# Mutational analysis of a minibinder against a stress-response A/B barrel protein

The target was a stress-response A/B barrel domain-containing protein from Alphaproteobacteria.

Target sequence: MHRHTVLFNLKEDANETQVIERLRELAALPTVVAMVLEENIVPISDNSPYKWCLIGDFNDTDAREAYEKHETHVDIIRTTFLPNISGFIMSDINF

Starting minibinder sequence: SQEELREKIRELAENLLNIVKPNLSEEDFEKAAEEVREIVKEGVEKVEDEESVDETYEAMIDVVVKYLMN

The predicted pose of the binder on its target:
């Protein structure tokens, strides 16, 4: 199993509903075993500064790499994610 | 104005690089920043309207995507 986690914030002027709806489409891409995209339930602070959490599970790291390189994933990152975020961090683990 | 459009290009580049810096190696960030700076130079020189700004920004994003997917 490979778990890919992305914590991110949106710009103040971003259309949050539209951005999140577009990002939910990532769950349907090949090799995705499961995907969660939800708001952080902890109040925003220095220890928990990101509002949104996207978690994708894959069978292995090769499956996660295939997902990353998929043309739809690249298009969503290029057109929706990067233009609308104010910051993000990532974590990748095997289990 | 043209000066406002030029400043918007520079600001977009600065913001984009700040967002991706913690997510790239030092080496990859330096390469991405160098490529983005060349896009800014050409974009600032050629900018005419908001569409020109958007095209320049899309080129910067393409560079960043390349390094993030590497």
């Amino acid at each position: 199993m490979h778990r890919h986690t992305v914590l991110f914030n949106l710009k103040e002027d971003a259309n949050e509903t539209q951005v999140i709806e577009r990002l939910r489409e990532l769950a349907a891409l090949p090799t995705v075993v499961a995907m969660v995209l939800e708001e952080n339930i902890v109040p925003i602070s220095d220890n928990s500064p990101y509002k949104w959490c996207l978690i994708g599970d894959f069978n292995d790291t090769d499956a996660r790499e295939a997902y990353e390189k998929h043309e739809t994933h690249v298009d969503i990152i290029r057109t929706t994610f990067l233009p609308n975020i104010s910051g993000f961090i990532m974590s990748d683990i095997n289990f | 104005s043209q000066e406002e459009l030029r400043e918007k290009i520079r600001e977009l580049a600065e913001n984009l690089l700040n967002i991706v810096k913690p997510n790239l190696s030092e080496e990859d960030f330096e390469k991405a920043a160098e490529e983005v700076r060349e896009i800014v130079k050409e974009g600032v020189e050629k900018v005419e309207d908001e569409e020109s700004v958007d095209e320049t920004y899309e080129a910067m994003i393409d560079v960043v995507v390349k390094y993030l997917m590497n």

All structures and effects described here were predicted, and none was measured.

## 1. Candidate N23V/M69F

N23V/M69F was predicted to underperform the starting design, which remained the parent. In binder helix 1, N23 had hydrogen-bonded to the backbone of target strand residue F88. Valine still touched F88, but its side chain could form no such bond. In helix 3, F69 met the same target residues as methionine: E68, H73 and I77. The lost hydrogen bond was a plausible cause, although the mutations were not separated.

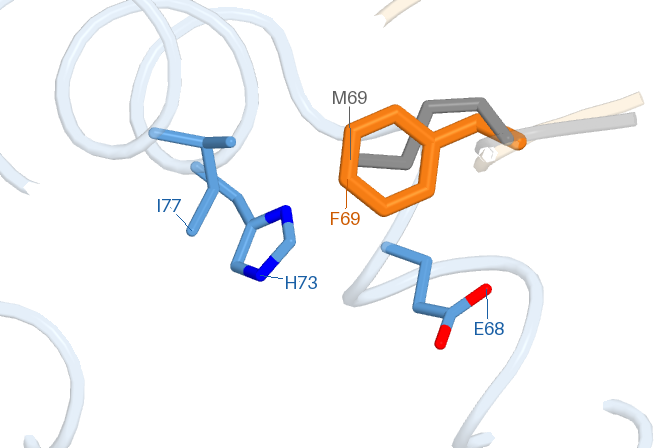
Binder mutation M69F, with the old side chain in gray, the new one in orange and target E68, H73 and I77 in blue. Here and below, any dashes link polar atoms that lie close in one sampled model; the text follows the consensus of the predictions, so the two can differ.

## 2. Candidate I19V/D62T/L68D

For I19V/D62T/L68D, predicted affinity worsened greatly, and the parent was kept. Binder I19 had lain along target I85, S86, G87 and F88, D62 had formed a salt bridge with target R78, and L68 had rested on target L82 and F88. The candidate could not be placed reliably. Shortening one hydrophobic side chain, removing a charge pair and putting a carboxylate against a nonpolar surface could each have contributed.

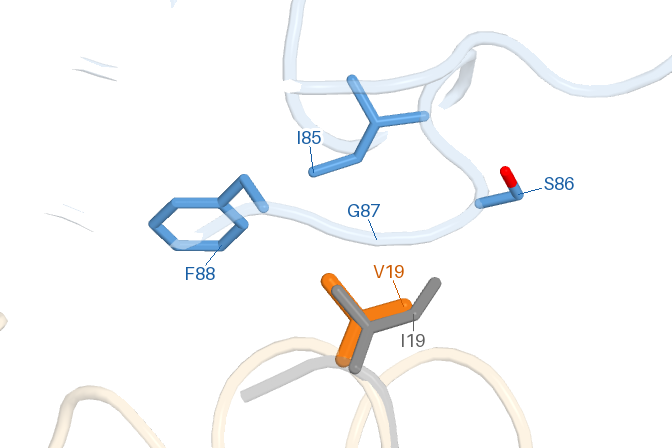
Binder mutation I19V beside target I85, S86, G87 and F88.

## 3. Candidate N23I

When N23I was applied, modeled binding weakened, and the mutation was dropped. The hydrogen bond to target F88 disappeared, and the binder adopted a different pose, with I23 against target V74. This single mutation suggested that a polar group at position 23 helped to align the binder with the target strand.

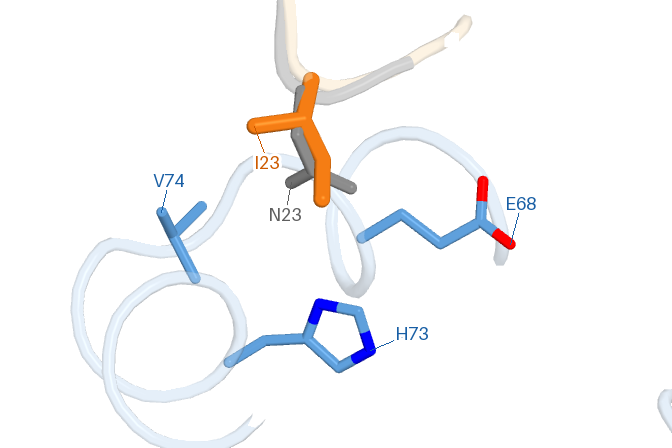
Binder mutation N23I near target E68, H73 and V74, with the old binder superimposed on the new pose.

## 4. Candidate N23F/E58D/M69L

With N23F/E58D/M69L, predicted binding weakened sharply, and the parent stood. No dependable bound arrangement emerged. Binder E58 had made no stable target contact, whereas N23 and M69 had both been at the interface. Phenylalanine could not supply the hydrogen bond to target F88, a likely liability, though its share of the loss was not isolated.

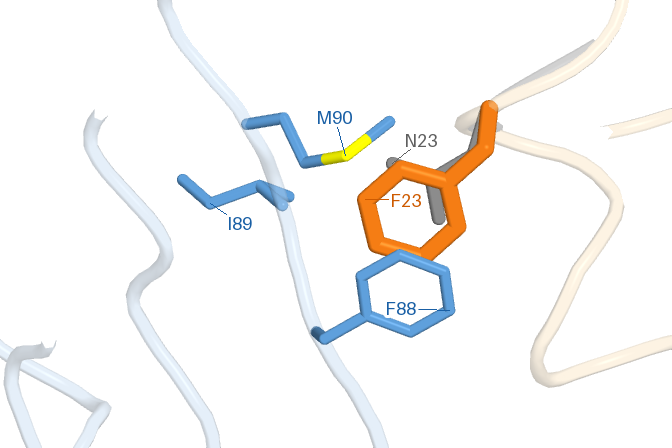
Binder mutation N23F near target F88, I89 and M90, with the candidate overlaid on the parent's pose.

## 5. Candidate N23H/M69L

Modeling of N23H/M69L indicated enhanced binding, and this candidate became the parent. Binder H23 preserved both the backbone hydrogen bond and the packing with target F88, and it also reached target I89. Binder L69 settled on target V74 in place of methionine's partners E68, H73 and I77. Histidine combines hydrogen-bonding nitrogens with a flat ring, and leucine suits a nonpolar neighbor such as valine, so either mutation or both could have produced the gain.

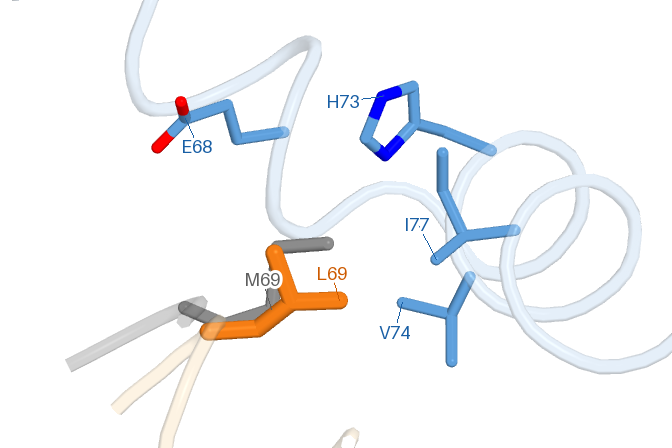
Binder mutation M69L among target E68, H73, V74 and I77.

## 6. Candidate V20W/Y57E

V20W/Y57E was predicted to fall far short of the parent and was discarded. Binder V20 had only grazed target L82, while Y57 had leaned on target loop residue P83. The candidate had no well-defined position on the target. Tryptophan may have been too bulky for its site, and glutamate probably made a poor substitute for an aromatic ring against proline.

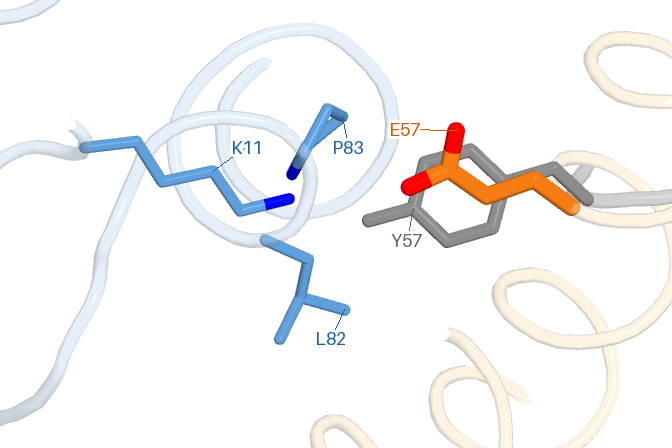
Binder mutation Y57E near target K11, L82 and P83.

## 7. Candidate E7Q

For E7Q, computed affinity was roughly maintained, and the parent was retained. Neither side chain at this helix 1 position engaged the target consistently, which probably explained why removing the charge mattered little.

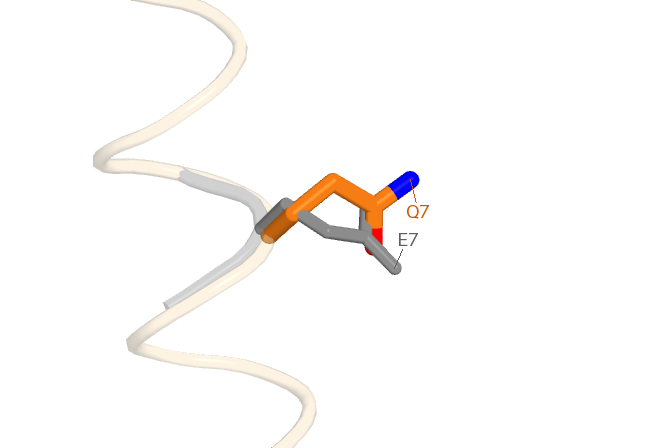
Binder mutation E7Q, with no target residue near enough to be drawn.

## 8. Candidate Y57D/L68I/L69Y

When Y57D/L68I/L69Y was introduced, predicted binding weakened greatly, and the set was rejected. Binder D57 lost the contact with target P83, and I68 only brushed target L82. Binder Y69 stayed on target V74 and added a hydrogen bond to target H73, while the unchanged H23 lost touch with target I89. The new bond apparently could not offset poorer packing elsewhere.

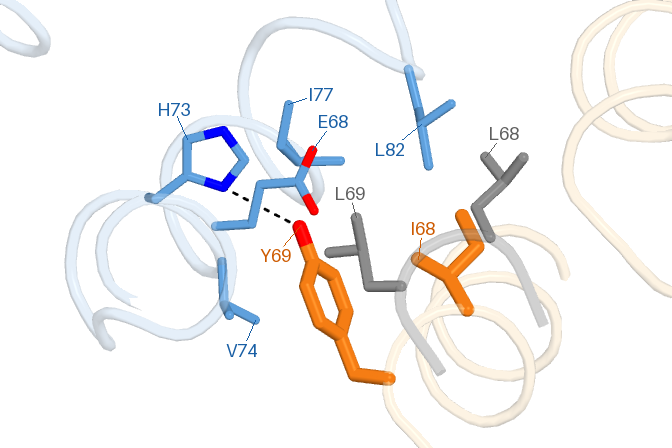
Binder mutations L69Y/L68I with target E68, H73, V74, I77 and L82.

## 9. Candidate H23V/D62L

With H23V/D62L, modeled binding fell steeply, leaving the parent in place. No reliable complex was obtained. Valine lacked the ring through which binder H23 had bonded to target F88 and touched I89, in line with the earlier losses involving nonpolar residues there. Binder D62 made only marginal contact with target R78 in this parent, but losing a negative charge near the arginine may also have mattered.

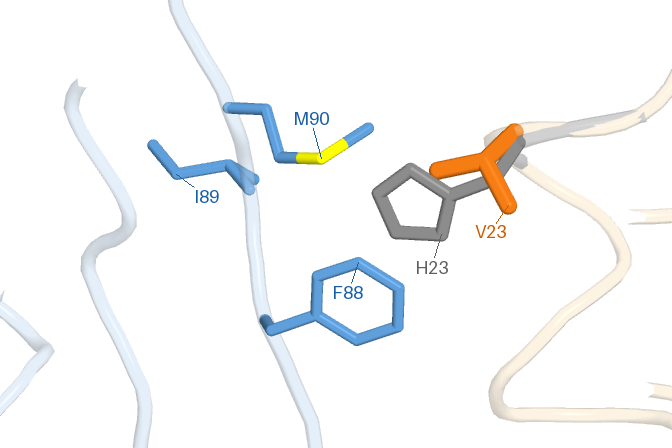
Binder mutation H23V near target F88, I89 and M90, with the candidate overlaid on the parent's pose.

## 10. Candidate A59K

As modeled, A59K appeared to leave binding unaffected and was not adopted. Although the position lay in helix 3, which supplied much of the interface, neither alanine nor lysine made a lasting contact with the target.

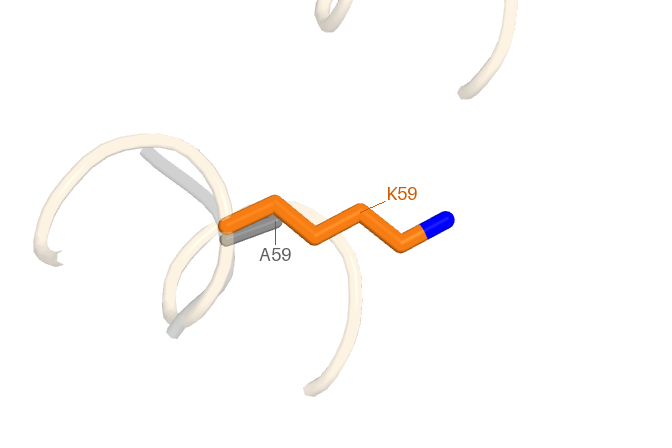
Binder mutation A59K, with no target residue within drawing distance.

## 11. Candidate V65I

V65I was predicted to perform much like the parent, so valine was kept. Binder V65 had packed against target R78, and isoleucine extended this to target I77 and L82. The site evidently had room for another methyl group, but the added contacts brought no clear benefit.

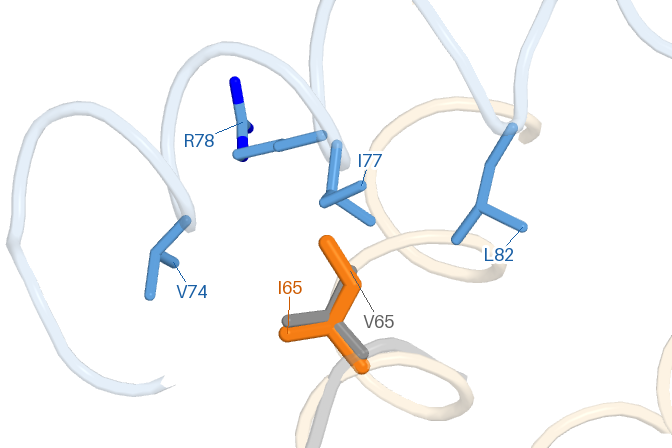
Binder mutation V65I facing target V74, I77, R78 and L82.

## 12. Candidate I19S/I61F/V65S

For I19S/I61F/V65S, expected affinity dropped severely, and the parent was unchanged. Binder I19 had contacted target I85, S86 and F88, I61 had sat against target R78, L82 and P83, and V65 had also touched R78. The candidate found no convincing placement. The serines removed hydrophobic surface from two helices, and phenylalanine may have crowded its site, but these effects could not be disentangled.

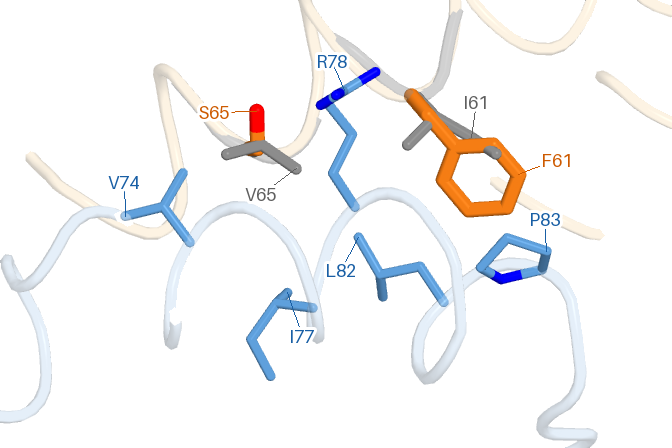
Binder mutations I61F/V65S near target V74, I77, R78, L82 and P83, with the candidate overlaid on the parent's pose.

## 13. Candidate I61M/V65L

When I61M/V65L was applied, computed binding became much weaker, and neither mutation was kept. Binder M61 retained target L82 and P83 but lost R78, while L65 touched target I77, R78 and L82, as the tolerated isoleucine had. The contacts alone did not explain so large a loss. Both mutations removed β-branching, so side-chain shape may have mattered beyond hydrophobicity.

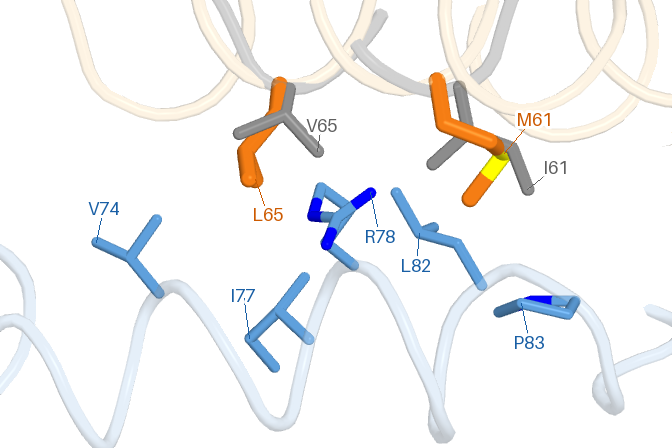
Binder mutations V65L/I61M against target V74, I77, R78, L82 and P83.

## 14. Candidate L69E

With L69E, predicted binding weakened greatly, and leucine was retained. Glutamate still touched target V74, so the cost probably lay in its chemistry. A carboxylate there would be partly shielded from water by a nonpolar side chain and might be repelled by nearby target E68.

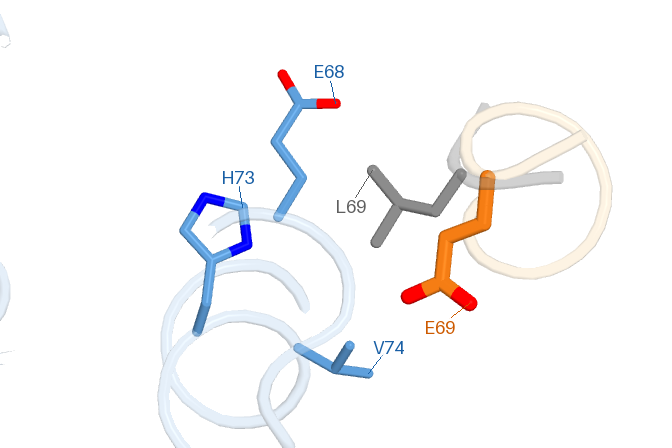
Binder mutation L69E beside target E68, H73 and V74.

## 15. Candidate Y57F

In the model, Y57F appeared to enhance binding, and it was carried forward. Phenylalanine lay on target P83 as tyrosine had, and binder L69 gained a contact with target E68. Because only a hydroxyl was removed, the ring seemed to be the useful part, perhaps seating better against proline without a polar group.

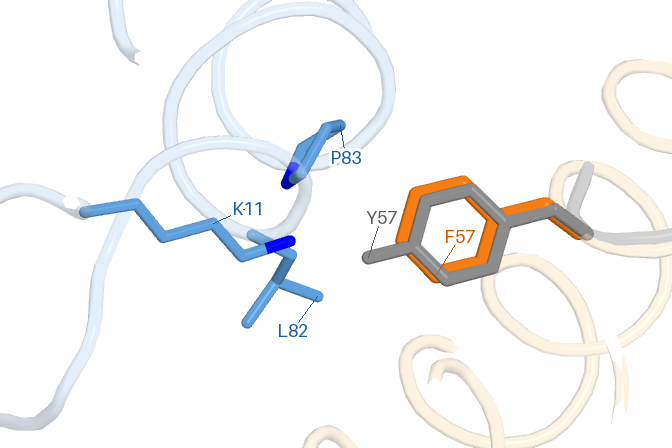
Binder mutation Y57F near target K11, L82 and P83.

## 16. Candidate R6Q/N15D/E58M

R6Q/N15D/E58M was predicted to outperform the parent and replaced it. Binder positions 6 and 15 in helix 1 had no persistent target contact before or after. In helix 3, M58 gained packing against target R78, plausibly along the arginine's aliphatic stem. This was the most visible explanation, although indirect effects of the other two mutations could not be excluded.

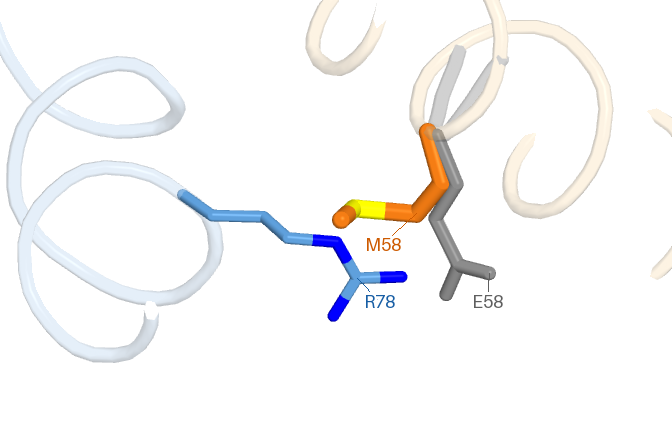
Binder mutation E58M beside target R78.

## 17. Candidate Q2R

For Q2R, predicted affinity was essentially unchanged, and the parent was kept. The residue lay at the binder's N-terminal end, where neither glutamine nor arginine formed a stable contact with the target.

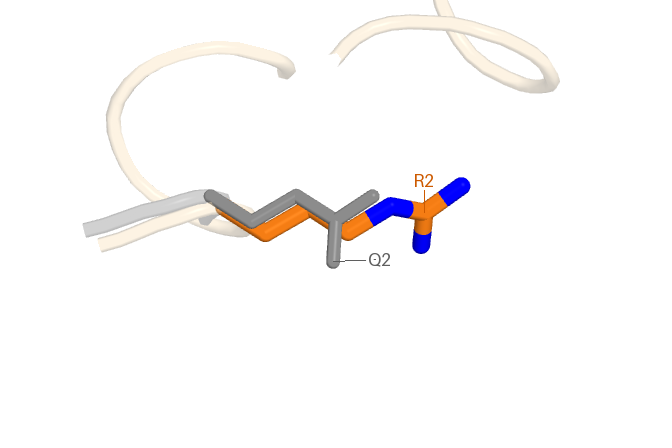
Binder mutation Q2R, with no target residue close enough to be shown.

## Final design

Candidate 16 was the best overall, carrying R6Q/N15D/N23H/Y57F/E58M/M69L. It was predicted to bind far better than the starting design, and its interface was modeled with confidence.

Final sequence: SQEELQEKIRELAEDLLNIVKPHLSEEDFEKAAEEVREIVKEGVEKVEDEESVDETFMAMIDVVVKYLLN

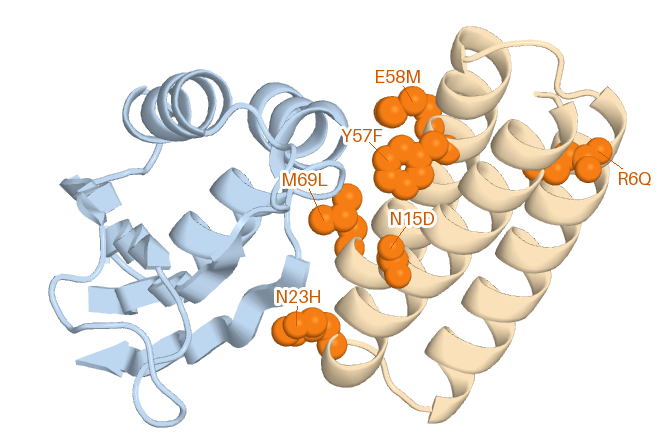
The whole final complex, with the target in pale blue, the binder in pale orange and side chains that differ from the start as orange spheres.

## What the predictions favored

In binder helix 1, the predictions favored isoleucine at position 19, lying along target I85 to F88, and a side chain at 23 able to hydrogen-bond to the F88 backbone. Histidine did this while also reaching target I89.

In helix 3, they favored a largely hydrophobic face: phenylalanine at 57 on target P83, isoleucine at 61 against target R78, L82 and P83, valine or isoleucine at 65 on R78, and leucines at 68 and 69 on target L82 and V74, respectively. In the best design, target R78 also received packing from binder M58 and a salt bridge from binder D62.

Single mutations argued against isoleucine at binder position 23 and glutamate at 69. Combined mutations argued, less specifically, against other nonpolar residues at 23, acidic residues at 57 or 68, smaller residues at 19, tryptophan at 20, loss of the charge at 62 and loss of β-branching at 61 and 65. Changing the charge at the noncontacting positions 2, 7 and 59 offered no predicted advantage.